# Fitting a helical minibinder to a 3-oxoacyl-[acyl-carrier-protein] reductase

The surface covered by this binder was a patchwork of loops and short helical stretches, with nonpolar side chains lying among exposed backbone groups and a few arginines. It belonged to a 3-oxoacyl-[acyl-carrier-protein] reductase from Bdelloidea, and the binder was a helical protein of 79 residues.

Target sequence: MSRNALVTGAARGIGRAIALRLARDGLNVAVNDIKASSSGLNKVQQEIEKMGRKSVAITADVSVDKAVETMMQSAAKELGSLDVIVANAGIVQVKPIVDITTEDWDKMFAVNMRGVFLCYKEAAKVMIAQGTGGKIIGACSTLGHRPAPMLSHYCASKWGVRGLTQAAAMEWAKHKITVNAYCPGMFTTVFFRNTNLMIKTGKN

Starting binder: ETFVERLRSAAEEGDDEAFFSVLDAMHRKLKEVDPEFGREINELFNEVFNQPDDDELIEELNKKLEEFEEKLDEYERRQ

Backbone model:
Amino acid sequence: MSRNALVTGAARGIGRAIALRLARDGLNVAVNDIKASSSGLNKVQQEIEKMGRKSVAITADVSVDKAVETMMQSAAKELGSLDVIVANAGIVQVKPIVDITTEDWDKMFAVNMRGVFLCYKEAAKVMIAQGTGGKIIGACSTLGHRPAPMLSHYCASKWGVRGLTQAAAMEWAKHKITVNAYCPGMFTTVFFRNTNLMIKTGKN
Amino acid sequence: ETFVERLRSAAEEGDDEAFFSVLDAMHRKLKEVDPEFGREINELFNEVFNQPDDDELIEELNKKLEEFEEKLDEYERRQ
Repeated sequence: MSRNALVTGAARGIGRAIALRLARDGLNVAVNDIKASSSGLNKVQQEIEKMGRKSVAITADVSVDKAVETMMQSAAKELGSLDVIVANAGIVQVKPIVDITTEDWDKMFAVNMRGVFLCYKEAAKVMIAQGTGGKIIGACSTLGHRPAPMLSHYCASKWGVRGLTQAAAMEWAKHKITVNAYCPGMFTTVFFRNTNLMIKTGKN
Repeated sequence: ETFVERLRSAAEEGDDEAFFSVLDAMHRKLKEVDPEFGREINELFNEVFNQPDDDELIEELNKKLEEFEEKLDEYERRQ
């Protein structure tokens, strides 16, 4: 039985890299991003298919509950099951606290907090119905552990992902569903693939 | 050490707190030097952070950082 994954925010950056890595490791991979990113998303789908793996590109806004529900069901149907979910979709905004509007705040939380919650919830519903366990992985950040100025609402959302991840892991252990978060540095996220402003990942 | 040199050093070390502390200082200085340019460079940082594979945005950001250092040098010579 093939193992099948879905990666959100997969049109570029870390999401793209994760999707390609999972395909390289032998998984079929559904890839998601917003409609505005559909050209880049289709390219990632095509790269996965060139590796000999099945892929489907699904445009959906992770902050919209029905869109996430439909996306998880569609990916499971097209691939045959869902075994690994990577809730990677997220946004960044650099802004002094005193200038952050409630609209800025709401947008940050709609994507980075509600979007992860919806992906966790809808993925788990599919995995529980399958009865085969699964792995759910959320996108945290080093800024979910060590905050920085100019990023207050971003840090708040990433700290929230840690709490949600731990609670979900405790609650879904009985279904053999693991829930973890990965914590890239901002420069891994932003300057992935050789920017002039940062060295590549790993000062190892 | 220039602001841009401090940004690069923090990025090379993977030190997010240091990086954004320098950005905060740059933001405050640009309110003094050229507030419209400050808004432009902040908006560009936000675009880059959200579209990290877009080499044209990254190149534009590097050009803006060079322009920032030129503006700051000119401003400080006039003080």

All structures were predicted, and every binding outcome was computed from those models rather than measured. Each trial edited the current lead, initially the starting binder, and was compared with it.

## Around the target's Met150 and Val94

Trial 1 made the edit D24S in the binder's helix 2, where Asp24 rested against the target's Met150. Computed binding was essentially unchanged, and the edit was set aside. Serine reached both Pro149 and Met150 of the target, suggesting that this nonpolar contact did not require a charge.

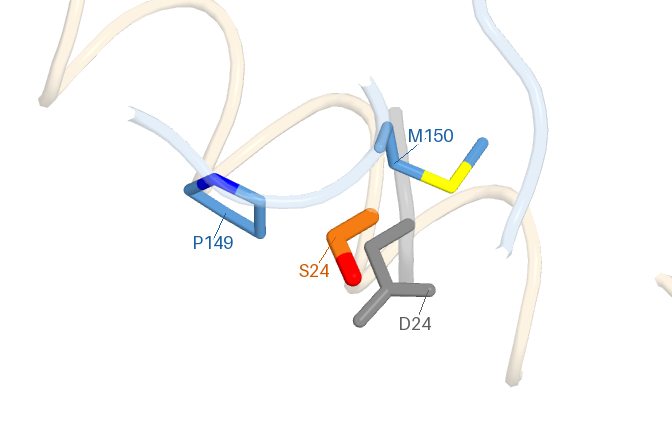
The D24S edit beside the target's Pro149 and Met150, with the old side chain gray, the new one orange and target residues blue. In every panel, a dashed line is a polar contact in that particular model; a bond that most other predictions lack is treated as absent in the text.

Trial 2 combined S21I in helix 2 with I58V in helix 4. The binder's Ser21 had only grazed the target's Pro149, and Ile58 had no consistent partner. The pair was predicted to leave the complex about as stable as before and was not kept. Ile21 settled against Pro149, Val58 met the target's Asn194, and the binder's Asp55 formed a salt bridge with the target's Arg193. Added contacts thus did not guarantee a gain.

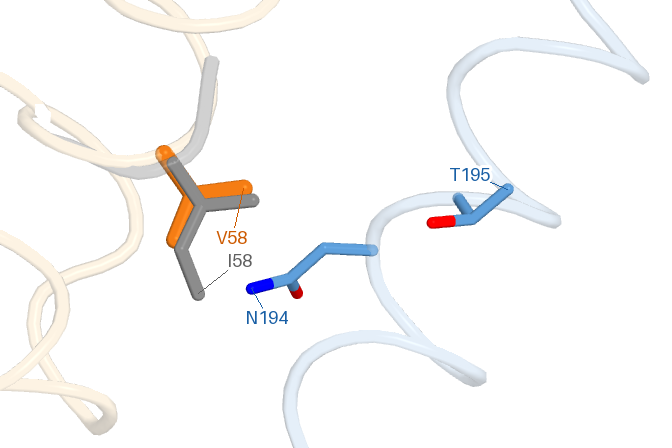
The I58V edit with the target's Asn194 and Thr195.

Trial 3 introduced N42I in helix 3, replacing an asparagine that hydrogen-bonded to the backbone of the target's Val94. The edit was predicted to stabilize the complex, and this design became the current lead. Isoleucine gave up the bond and only brushed the target's Val94 and Met150. A hydrocarbon side chain may have suited those nonpolar neighbors better, but such light contacts did not fully explain the gain.

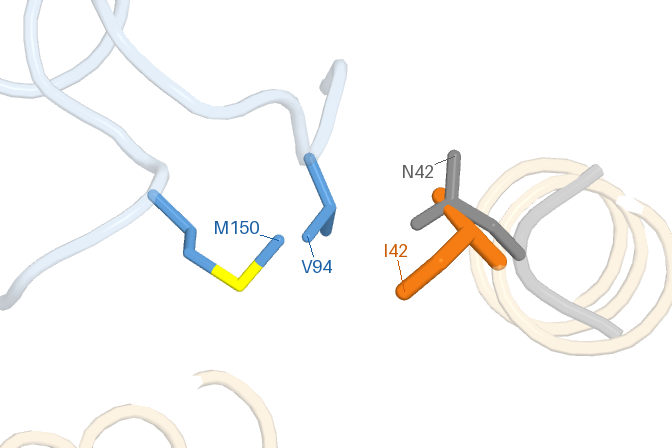
The N42I edit near the target's Val94 and Met150.

Trial 4 tested F20L in helix 2, where the binder's Phe20 lay against the target's Ala148, Leu151 and Met186. Computed binding went down, so phenylalanine stayed. Leucine kept Ala148 and Leu151 and reached the target's Val94 and Phe187, but lost Met186, as did the binder's Asp16 and Phe49. A short, branched side chain probably filled this broad patch less well.

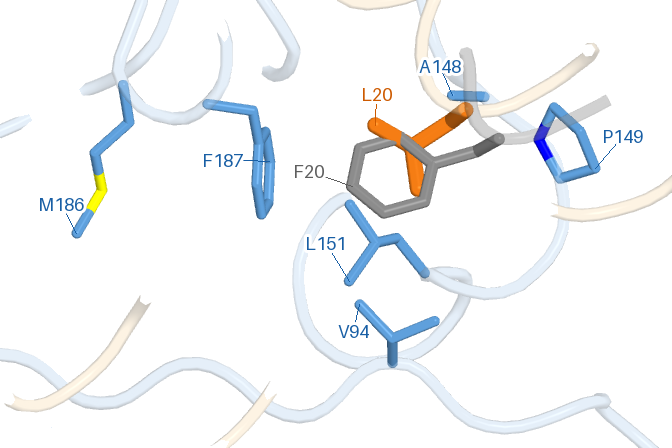
The F20L edit among the target's Val94, Ala148, Pro149, Leu151, Met186 and Phe187.

Trial 5 paired E13Q in helix 1 with D24S. The binder's Glu13 made no lasting contact, while Asp24 touched the target's Pro149 and Met150. The variant was expected to bind about as well as the current lead, which was retained. Gln13 stayed clear of the target and Ser24 kept the same partners, so neither charge appeared important.

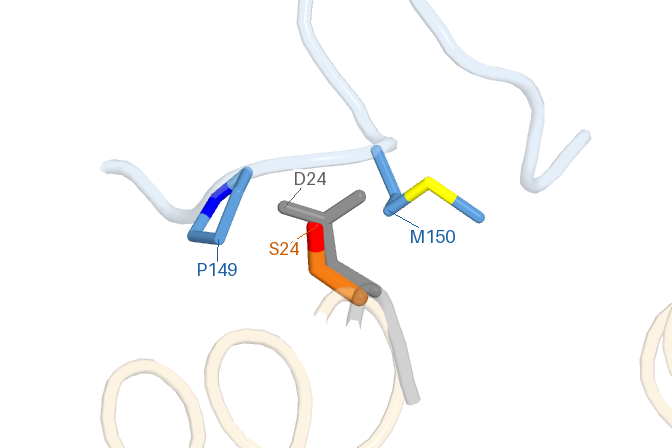
The D24S edit next to the target's Pro149 and Met150.

Trial 6 made two edits in helix 3, N46T and F49L. The binder's Asn46 touched the target's Gln93 and Val94 and hydrogen-bonded to the Val94 backbone, while Phe49 contacted the target's Val92, Val94, Met186 and Val190. The result was expected to be a stronger binder, and both edits were carried forward. Thr46 preserved the backbone bond and the Gln93 contact, and Leu49 sat against the target's Val92 and Phe191. The binder's Val4 and Arg8 also reached the target's Leu197. The smaller side chains may have let the helix seat better, though neither edit could be credited separately.

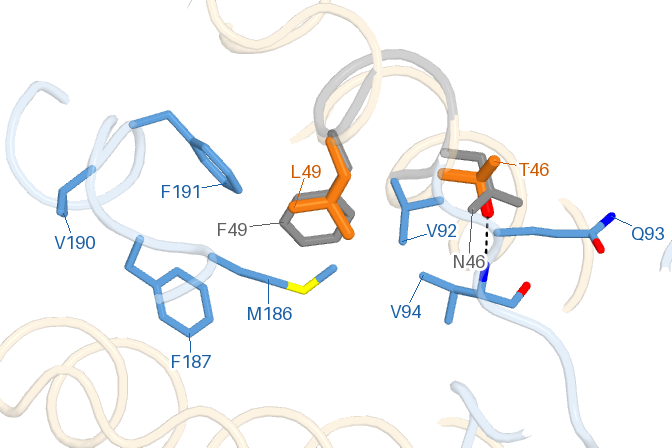
The F49L and N46T edits with the target's Val92, Gln93, Val94, Met186, Phe187, Val190 and Phe191.

## Around the target's Thr142 and Met186

Trial 7 combined D16S in helix 2 with D53I in the loop after helix 3. The binder's Asp16 hydrogen-bonded to the target's Thr142 and Met186 backbone, and Asp53 to the target's Gly13 backbone. Together the edits were predicted to destabilize the complex, and both were discarded. Ser16 merely touched the target's Phe187, Ile53 leaned on its Arg193, and the contacts with its Leu197 disappeared. The lost aspartate hydrogen bonds were a likely cause, although the two positions could not be separated.

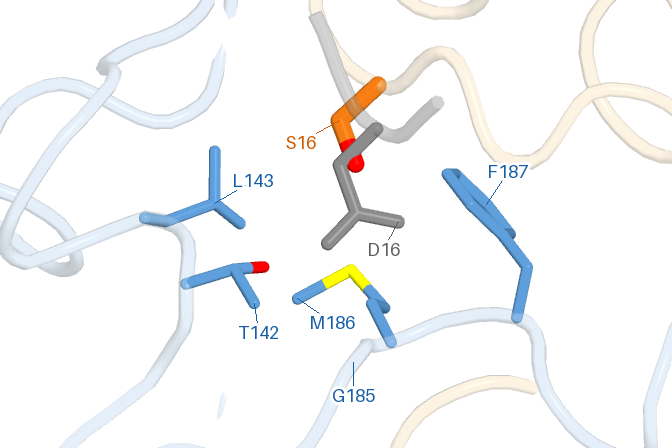
The D16S edit with the target's Thr142, Leu143, Gly185, Met186 and Phe187.

Trial 8 tried D16E with F20M. Asp16 held the bonds just described, and the binder's Phe20 covered the target's Ala148, Pro149, Leu151 and Met186. Computed binding held roughly level, leaving the current lead in place. Glu16 maintained the bonds to Thr142 and Met186, while Met20 spread across much of the nonpolar patch. Keeping a carboxylate and a long hydrophobic side chain probably preserved the fit. The Leu197 contacts vanished again, which suggested they were dispensable.

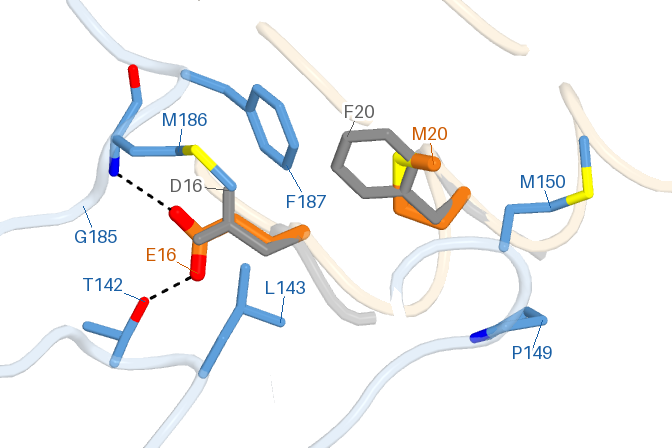
The F20M and D16E edits with the target's Thr142, Leu143, Pro149, Met150, Gly185, Met186 and Phe187.

## The binder's helix 4 and the target's tail

Trial 9 joined D24E to E66W in helix 4. The binder's Asp24 touched the target's Met150, and Glu66 lacked a regular partner. No appreciable change in stability was predicted, and neither edit was adopted. Glu24 stayed on Met150, while Trp66 lay along the target's Met198, Ile199 and Lys200 and hydrogen-bonded to the Ile199 backbone. The binder's Val4 and Arg8 meanwhile let go of the target's Leu197, so one grip on the tail may simply have replaced another.

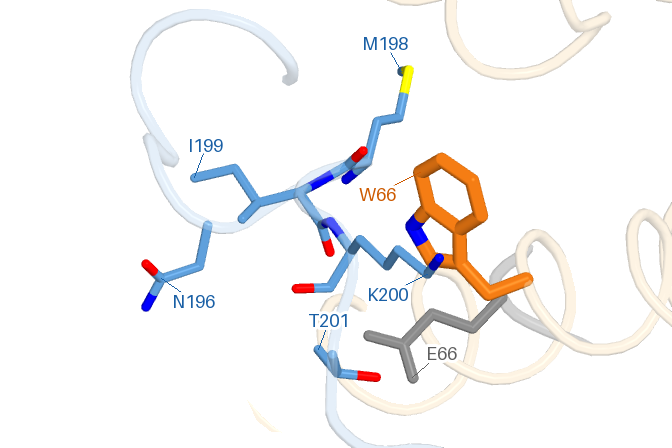
The E66W edit with the target's Asn196, Met198, Ile199, Lys200 and Thr201.

Trial 10 made N62V, also in helix 4, where Asn62 met the target's Thr195. Computed binding scarcely moved, and the asparagine was retained. Valine contacted the target's Met198 instead, and the binder sat somewhat differently, bringing helix 1 against the target's Phe191 and Phe192. The tail seemed to accept several comparable arrangements.

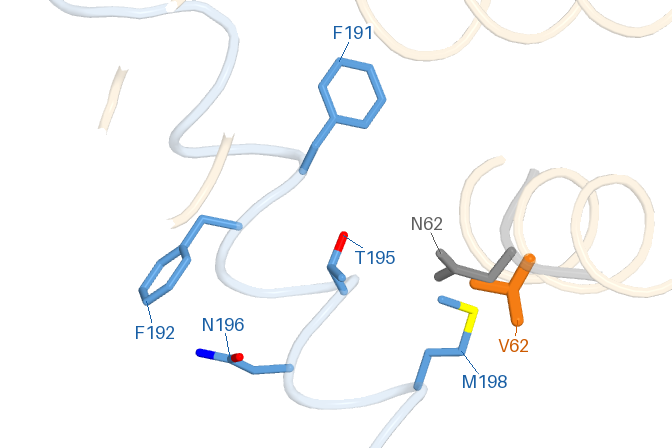
The N62V edit with the target's Phe191, Phe192, Thr195, Asn196 and Met198.

Trial 11 paired D53E with L61K. The binder's Asp53 bonded to the target's Gly13 backbone, and Leu61 in helix 4 rested on the target's Phe191. This variant was expected to be a weaker binder and was dropped. Glu53 kept the backbone bond, whereas Lys61 no longer engaged the target. A charged residue in place of leucine plausibly suited the aromatic ring poorly, but the edits were not tested apart.

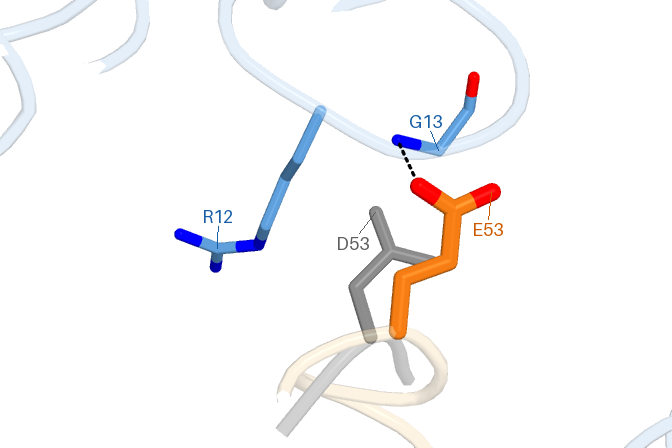
The D53E edit beside the target's Arg12 and Gly13.

## The target's Arg146 and Val92 loops

Trial 12 combined E17R with D24S, both in helix 2. The binder's Glu17 skimmed the target's Pro147, Ala148 and Pro149, and Asp24 touched its Met150. Computed binding went up, and the double edit gave the new current lead. Arg17 lay against the target's Arg146, despite their like charges, and hydrogen-bonded to the Pro147 backbone. The binder's Asp15 gained a salt bridge with Arg146, perhaps offsetting the repulsion, and Ser24 touched Pro149 and Met150. Since D24S alone had been neutral, arginine was the likelier contributor, although E17R was never tested by itself.

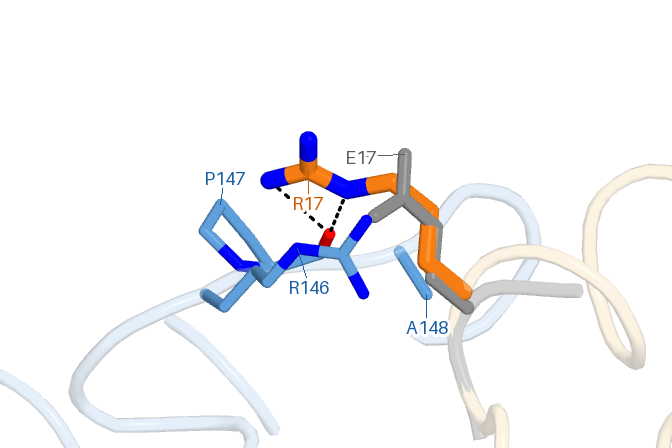
The E17R edit with the target's Arg146, Pro147 and Ala148.

Trial 13 introduced N50I in helix 3. The binder's Asn50 nestled against the target's Val92 and hydrogen-bonded to its backbone, while its own backbone bonded to the target's Arg12. The edit was predicted to destabilize the complex severely and was rejected. Ile50 kept the Arg12 bond but lost both interactions with Val92. Unlike the bond surrendered at binder position 42, this one appeared to be an anchor that a hydrocarbon could not replace.

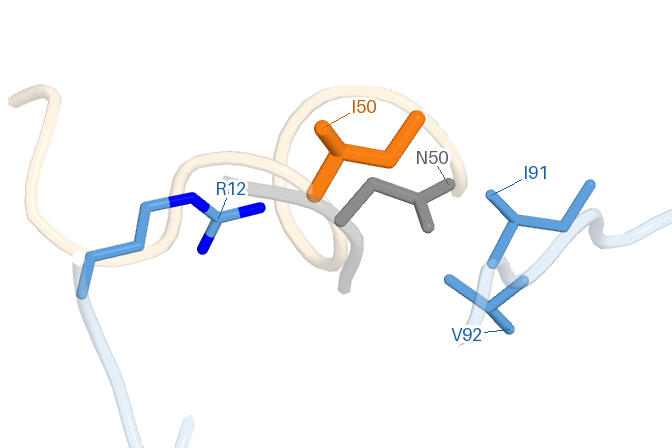
The N50I edit with the target's Arg12, Ile91 and Val92.

Trial 14 tested F20Y. The binder's Phe20 now contacted the target's Val94, Ala148, Pro149, Leu151, Met186 and Thr188. A weaker binder was predicted, so the current lead stood. Tyrosine lost Val94 and Met186, and its hydroxyl gained no hydrogen bond. With the leucine and methionine results, this suggested a site favoring a nonpolar side chain with sufficient reach.

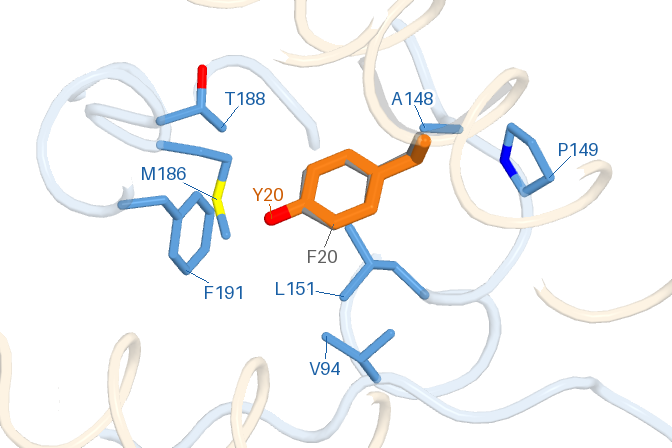
The F20Y edit among the target's Val94, Ala148, Pro149, Leu151, Met186, Thr188 and Phe191.

Trial 15 made R17Y, replacing the binder arginine that lay on the target's Arg146 and bonded to its Pro147 backbone. Computed binding fell, and arginine remained. Tyr17 touched the target's Arg146 and Ala148 but lacked the backbone bond, as glutamate had. That bond apparently mattered more than relief of the like-charge repulsion.

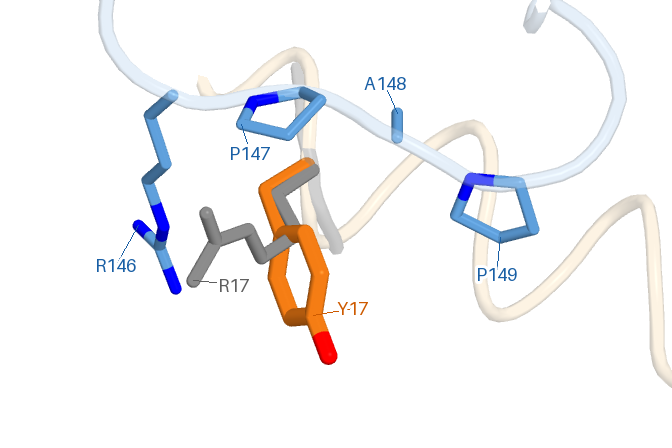
The R17Y edit with the target's Arg146, Pro147, Ala148 and Pro149.

## What the target wanted from a binder

The best design came from trial 12 and carried E17R, D24S, N42I, N46T and F49L. It was expected to be a much stronger binder than the start, and its interface was modelled with confidence.

Final binder: ETFVERLRSAAEEGDDRAFFSVLSAMHRKLKEVDPEFGREIIELFTEVLNQPDDDELIEELNKKLEEFEEKLDEYERRQ

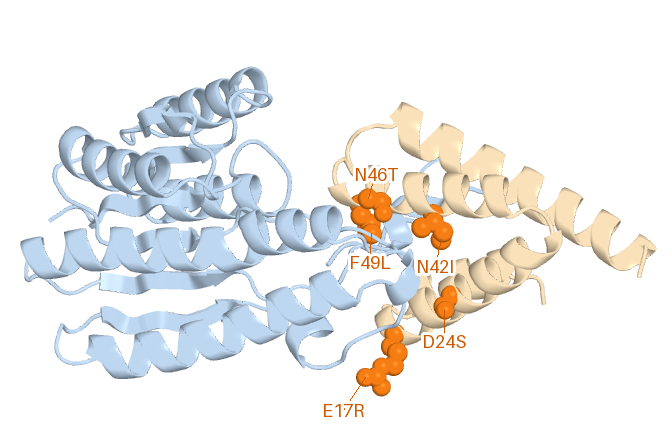
The whole final complex, with the target pale blue, the binder pale orange and side chains that differ from the start as orange spheres.

The predictions favored a nonpolar center held by hydrogen bonds to the target's backbone. On the binder, Phe20 covered the patch around the target's Leu151 and Met186, Ile42 lay by its Val94 and Met150, and Leu49 and Leu61 met its Phe191. The clearest polar anchors were the binder's Asn50, bonded to the target's Val92, and Arg17, bonded to its Pro147. Paired edits also supported a carboxylate at binder position 16, facing the target's Thr142, and Thr46 together with Leu49.

Binder position 24 tolerated serine, aspartate or glutamate, and new contacts with the target's tail brought no predicted gain. The models disfavored leucine or tyrosine at binder position 20, tyrosine at 17, the pairs D16S with D53I and D53E with L61K, and above all isoleucine in place of Asn50.